Side-chain edits in a nanobody against a phage tail terminator-like protein

The starting design was a 119-residue nanobody, modelled with its CDR3 loop lying across helices and a strand of its target, a phage tail terminator-like protein from Pseudomonas. All structures and outcomes were predicted by computation, and none was measured.

Target: MSQALIKRAFEAALEVYANDKALPVAYPGQAFERPSGMYLSCHAIPALTDSLTLEGDHRLYSGTFQINVIFPAGDGTGDGDEIAQELADHFPLNARFGAVGVQVMTPMSIVAPIITDGLISIPASFSYRLDTN

Starting design: QVQLVESGGGLVQAGGSLRLSCAASGSTSKVYYMGWYRQAPGKQRELVAAITSSGNTDYADSVKGRFTISRDNAKNTVYLQMNSLKPGDTAVYYCNLDEYGYGGSDSYWGQGTQVTVSS

Backbone model:
């Protein structure tokens, strides 16, 4: 239950940004026709569920939400870098999403592009946390 | 401001059915969850069921197969059909709407409707 709600909260937040920028998003498990231009993909990567109390009445859900900015190679990375930075601003540290209140625990980390088969992919990710009692 | 009005609660015998309704009014984003939470006395509020604007649903394990969440877009209303009710389903049921925007989301809650399941 909670990991599915966490995933859907971050996907909904990403959809707000993507609609504003008219960017297609490849959501996990959904059919997607790759466009000729820029698009996004995303993944929620759960870590182990933990308990911080001896009674087991607390649960800690943690993990990483990763977004990839994907675009054709050949014109440099400037447009992709700009989108990655805007995504970082859209998911700021300490922001909370959904009624469950899942929280962004790290600033979004934007790392070196991956270049494969004429496409550039810029990975951008943050850690998340949800405590329940 | 979004406002949520629940209805359809009441007293029912175990094994019976109820249908809860939640009408939303006010401006809403195109990207949102709606759902039902419940709280029994002395317990924490827990998710029962949620539905996205695209129609994806999630259920608590304790209600899966017995409860169905649905949405009427024309009336801006969500429903919770509760079948095969058990005394353990007794709680105040709250409608929730999560509206997603830049840098976060806003949560809206109804006042709650009592559901009591007698044995």
């Amino acid at each position: 239950m909670s990991q599915a709600l966490i995933k859907r909260a971050f996907e909904a937040a990403l959809e707000v940004y993507a609609n504003d920028k008219a960017l297609p998003v490849a959501y996990p498990g959904q059919a997607f026709e790759r466009p000729s231009g820029m698009y996004l993909s995303c993944h929620a990567i759960p870590a182990l569920t933990d308990s911080l109390t001896l009674e087991g009445d607390h649960r800690l859900y943690s993990g990483t939400f990763q977004i990839n900015v994907i675009f054709p190679a050949g014109d440099g990375t400037g447009d992709g870098d700009e989108i990655a930075q805007e995504l970082a601003d859209h998911f700021p540290l300490n922001a909370r999403f959904g009624a469950v209140g899942v929280q962004v625990m790290t600033p979004m980390s934007i790392v070196a592009p991956i270049i494969t088969d004429g496409l550039i992919s810029i990975p951008a990710s943050f850690s998340y946390r949800l405590d329940t009692n | 401001q979004v406002q949520l009005v629940e209805s359809g609660g009441g007293l029912v015998q175990a094994g019976g059915s109820l249908r809860l309704s939640c009408a939303a009014s006010g401006s809403t984003s195109k990207v949102y969850y709606m759902g039902w939470y419940r709280q029994a006395p002395g317990k924490q509020r827990e998710l029962v069921a949620a539905i996205t604007s695209s129609g994806n649903t999630d259920y608590a394990d304790s209600v899966k197969g017995r409860f169905t969440i649905s949405r009427d877009n024309a009336k801006n209303t969500v429903y919770l059909q509760m079948n095969s009710l058990k005394p353990g389903d007794t709680a105040v049921y709250y409608c929730n709407l999560d509206e997603y925007g830049y840098g976060g989301s806003d949560s809206y809650w109804g006042q709650g409707t009592q559901v009591t399941v007698s044995s």

Numbering is sequential along each chain, and residues belong to the binder unless assigned to the target. V31, Y33, D58 and Y100 met the target helix running from R8 to V16. D98, G103 and S105 hydrogen-bonded to the target backbone, while Q44, L47 and W109 added framework contacts. Each variant was made from the best design so far, termed the parent sequence.

1. D58R+Y100M+G103V replaced a salt bridge to target R8, a ring lodged against target A9, A12, A13, F97 and G98, and a glycine hydrogen-bonded to target H90. Compared with the parent sequence, it produced far looser predicted binding. No reliable complex emerged. Charge repulsion, lost packing or crowding could each have contributed.

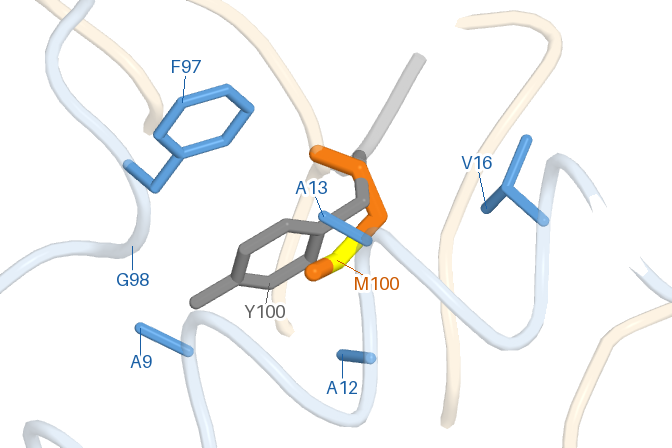
Y100M near target A12, A13 and F97, with the old side chain gray, the new one orange and target residues blue. Here and below, any dashes link polar atoms that lie close in one sampled model; only those that persist from model to model count as bonds in the text.

2. G101F added a ring where glycine had grazed target V16 and H90. Its effect was to boost predicted binding, and it was carried forward. Phenylalanine kept those light contacts and also brushed target F97, perhaps covering some hydrophobic surface.

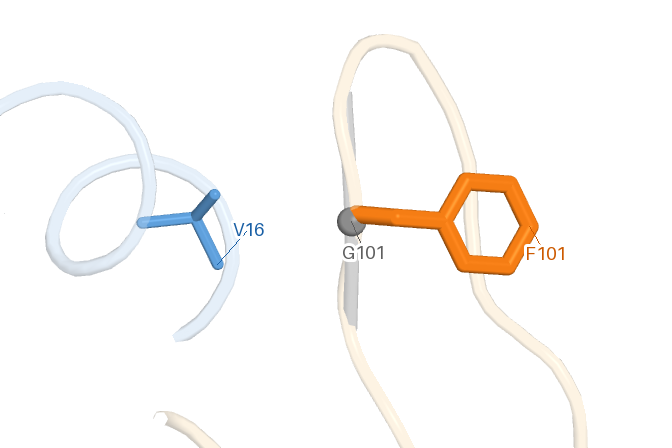
G101F beside target V16.

3. S107I replaced a serine that lay against target A99 and hydrogen-bonded to its backbone. The edit likely left complex formation about the same, and the parent sequence stood. Isoleucine rested on target G98 and A99, so added packing may have offset the lost bond.

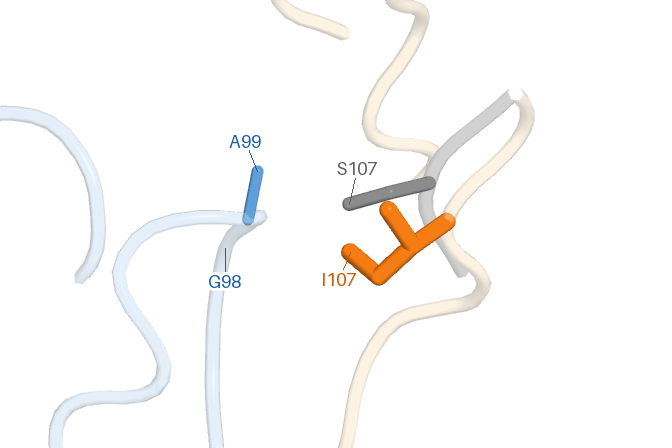
S107I beside target G98 and A99.

4. N56S+F101N+S105T changed an asparagine grazing target Q30, the ring near target V16, and a serine hydrogen-bonded to target G98. With these edits, predicted affinity slipped. T105 gained contacts with target R96 and F97, but S56 made no lasting contact and N101 lost target V16. Reduced hydrophobic cover was one possible cause.

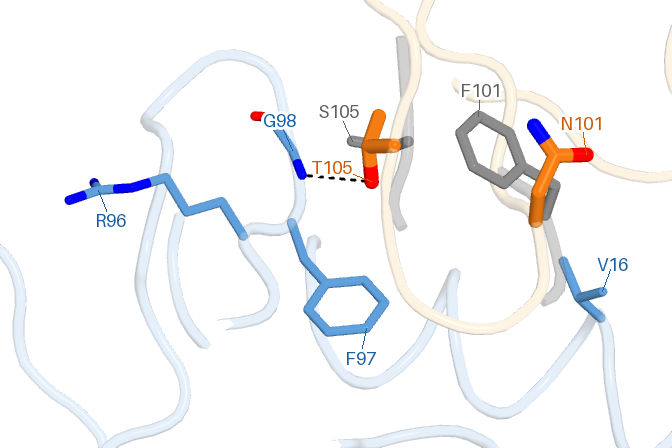
S105T and F101N with target V16, R96, F97 and G98.

5. Y59W+Y100P+G103S altered a tyrosine skimming target M1, the ring between the target's helix and strand, and the glycine at target H90. Modelled binding was much looser than that of the parent sequence, with no dependable placement. Proline may have distorted CDR3, although its effect was not isolated.

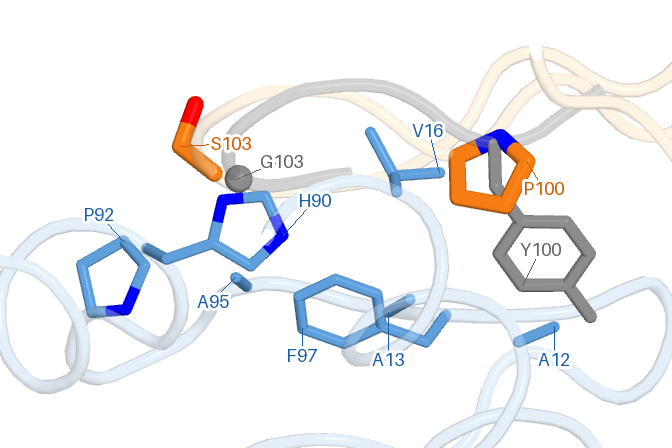
Y100P and G103S near target A13, H90 and F97.

6. G103Y changed only the glycine that shared a backbone hydrogen bond with target H90. It sharply reduced predicted binding and left the binder's position uncertain. Such a close backbone approach may leave no room for a large side chain, or require a conformation that favors glycine.

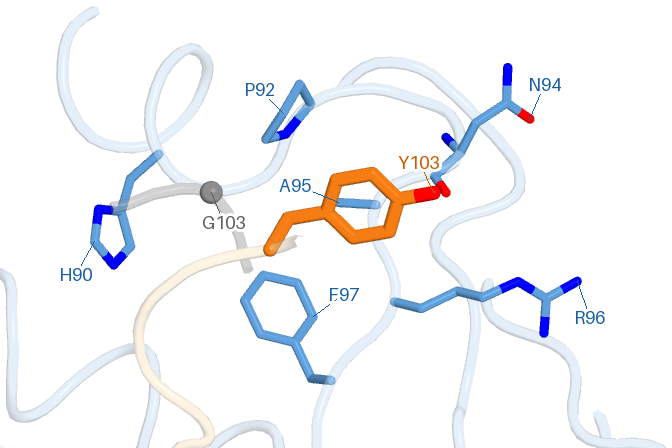
G103Y laid onto the parent sequence's pose, near target H90, P92 and A95.

7. S107D introduced a charge at the serine bonded to target A99. The edit was predicted to disfavor complex formation. Aspartate still touched target A99 but lost the hydrogen bond, plausibly because a carboxylate cannot donate one, and it offered none of isoleucine's extra packing.

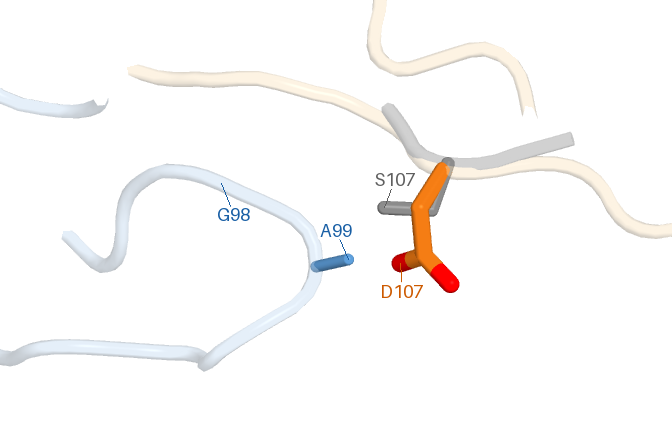
S107D beside target G98 and A99.

8. S105N lengthened the residue bonded to the backbone of target G98. Where this edit was made, computed affinity fell. The complex was too uncertain to assign contacts, but an amide may fit poorly where serine and threonine both kept the bond.

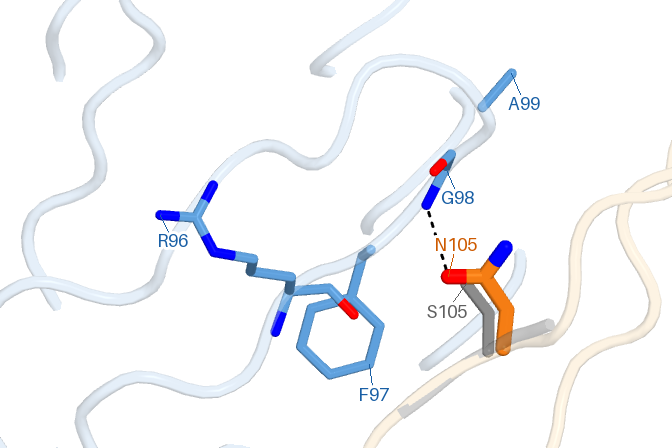
S105N alongside target R96 to A99.

9. Y33W+Y102R+S107I changed residues resting on target R8, H90 and A99, respectively. The variant produced tighter predicted binding and became the parent sequence. W33 reached target L5 as well as R8, R102 stayed on target H90, and I107 covered target G98 and A99. Since S107I alone had been neutral, the larger ring or the arginine may have helped, but neither was tested separately.

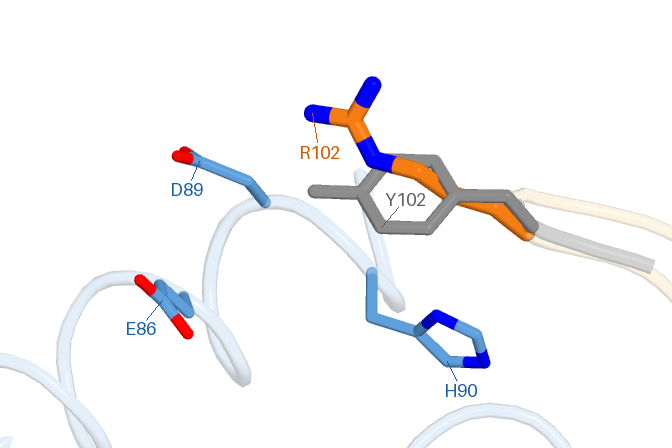
Y102R near target E86, D89 and H90.

10. V31G+D98Y+R102S replaced a valine against target A12, E15 and V16, an aspartate bonded to target A99, and the arginine on target H90. Together they greatly reduced expected binding, and no convincing arrangement was found. Two edits removed packing surface and the other put bulk at a backbone contact, so any could have been responsible.

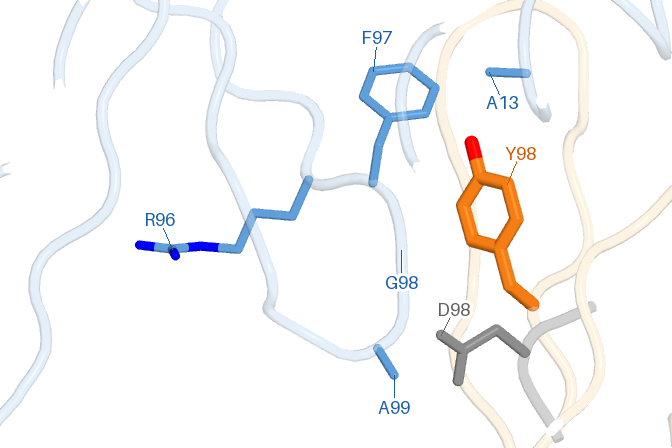
D98Y near target F97, G98 and A99.

11. N96W enlarged an asparagine that only brushed target A99. In the prediction it strongly disfavored complex formation, leaving no trustworthy interface. The slight original contact did not explain this, although tryptophan might have crowded the base of CDR3.

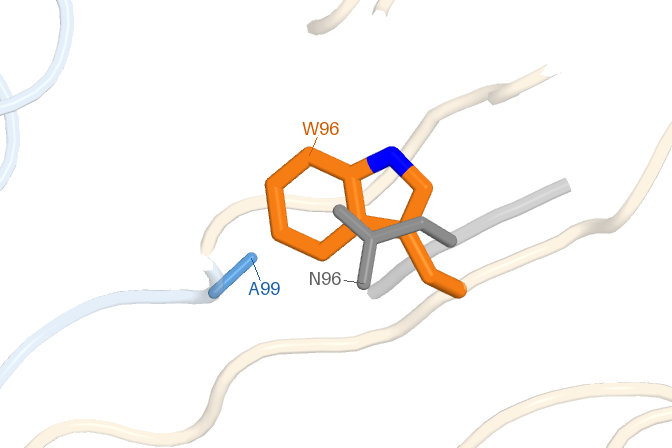
N96W beside target A99.

12. F101Y+R102Y+G103S altered consecutive residues that respectively grazed, lay against and hydrogen-bonded to target H90. Predicted affinity dropped steeply, and the binder could not be placed reliably. Tyrosine had been tolerated at 102 earlier, which pointed tentatively to the lost glycine or the new hydroxyl at 101.

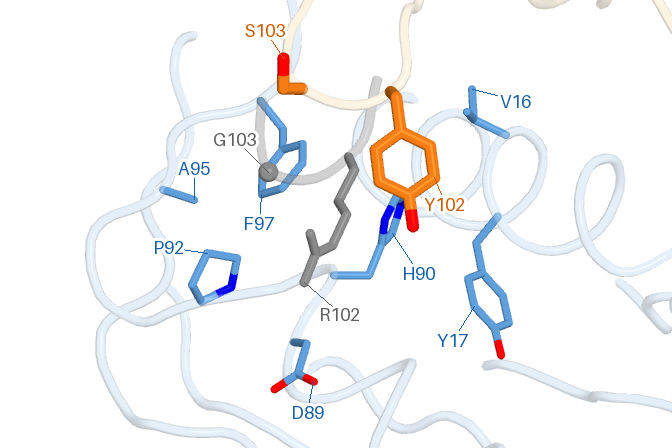
R102Y and G103S near target D89, H90 and P92.

13. N96L+D98M+G103L put hydrophobic side chains at two polar positions touching target A99 and at the glycine bonded to target H90. Relative to the parent sequence, computed binding was far looser, with no settled geometry. Disrupted hydrogen bonding to the target backbone was a plausible cause.

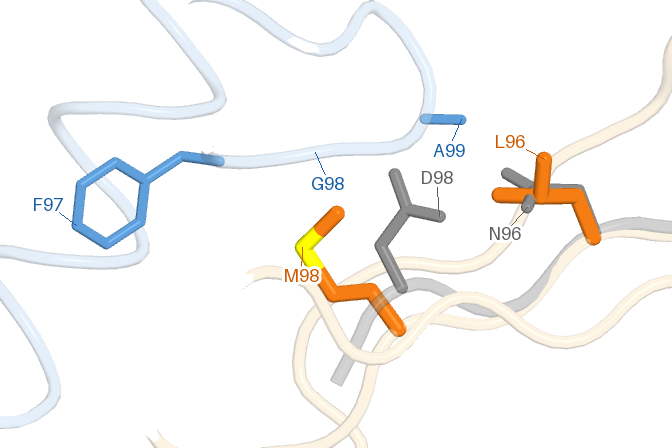
D98M and N96L laid onto the parent sequence's pose, near target F97 to A99.

14. Y100T, on its own, removed the ring nestled among target A9, A12, A13, F97 and G98. Its effect was to reduce predicted binding severely. No clear binding mode remained, probably because threonine was too short to fill the space over these small helix residues.

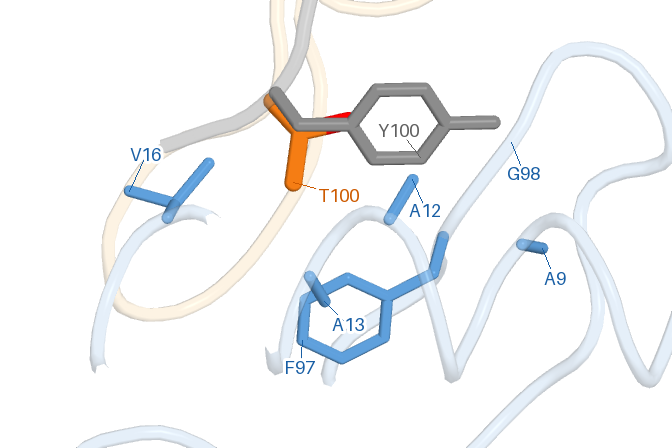
Y100T among target A9, A12, A13 and F97.

15. F101V shortened the side chain lightly touching target V16, H90 and F97. It likely disfavored complex formation by a wide margin. Valine retained only a glancing contact with target H90, suggesting that hydrophobic character was insufficient without the ring's reach. Its branching may also have strained the loop, since glycine had been tolerated.

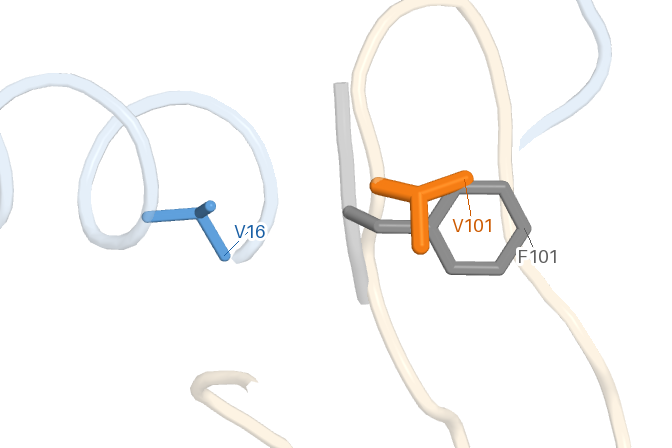
F101V beside target V16.

16. T52S removed a methyl group from a CDR2 residue with no persistent target contact. With this edit, predicted affinity climbed substantially, and it was kept. Serine likewise made no consistent contact, and L47 no longer rested on target L5. The contacts did not explain the gain.

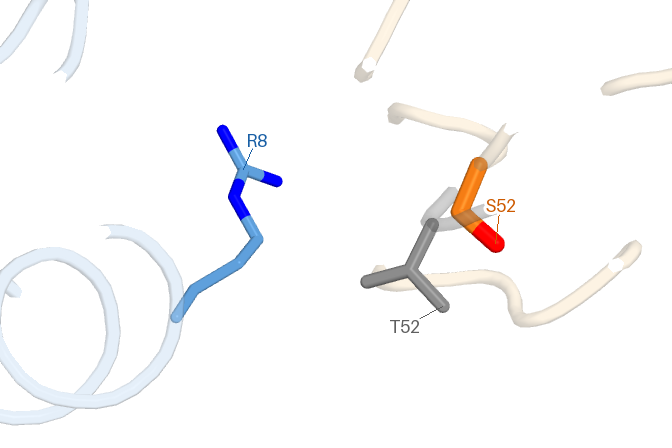
T52S with target R8.

The best design overall was Y33W+T52S+G101F+Y102R+S107I, which had a confidently modelled interface and was predicted to bind far better than the starting design.

Final design: QVQLVESGGGLVQAGGSLRLSCAASGSTSKVYWMGWYRQAPGKQRELVAAISSSGNTDYADSVKGRFTISRDNAKNTVYLQMNSLKPGDTAVYYCNLDEYFRGGSDIYWGQGTQVTVSS

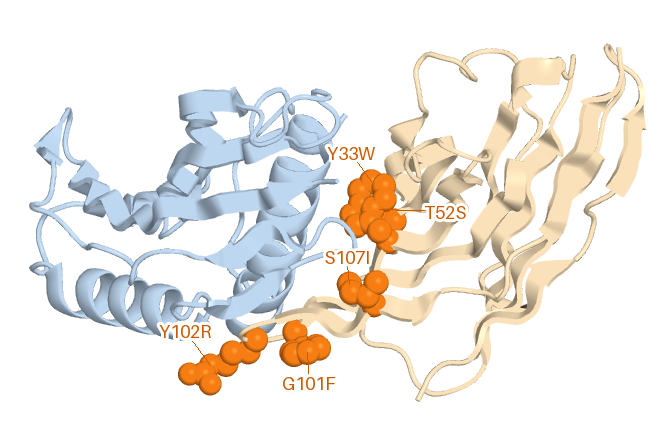
The final complex, with the target pale blue, the binder pale orange and side chains differing from the start as orange spheres.

The predictions favored a binder that spans the target's helix and strand, with a large aromatic side chain at 100 and phenylalanine at 101. Glycine at 103, serine at 105 and aspartate at 98 supplied hydrogen bonds to the target backbone, while V31 covered the helix and D58 paired with target R8. Serine was preferred over threonine at 52, and W33, R102 and I107 were favored as a group. The predictions argued against replacing the rings at 100 and 101 with short branched side chains, adding bulk at 96, or placing asparagine at 105 or aspartate at 107. They also favored leaving G103 alone, since every variant that replaced it fared far worse.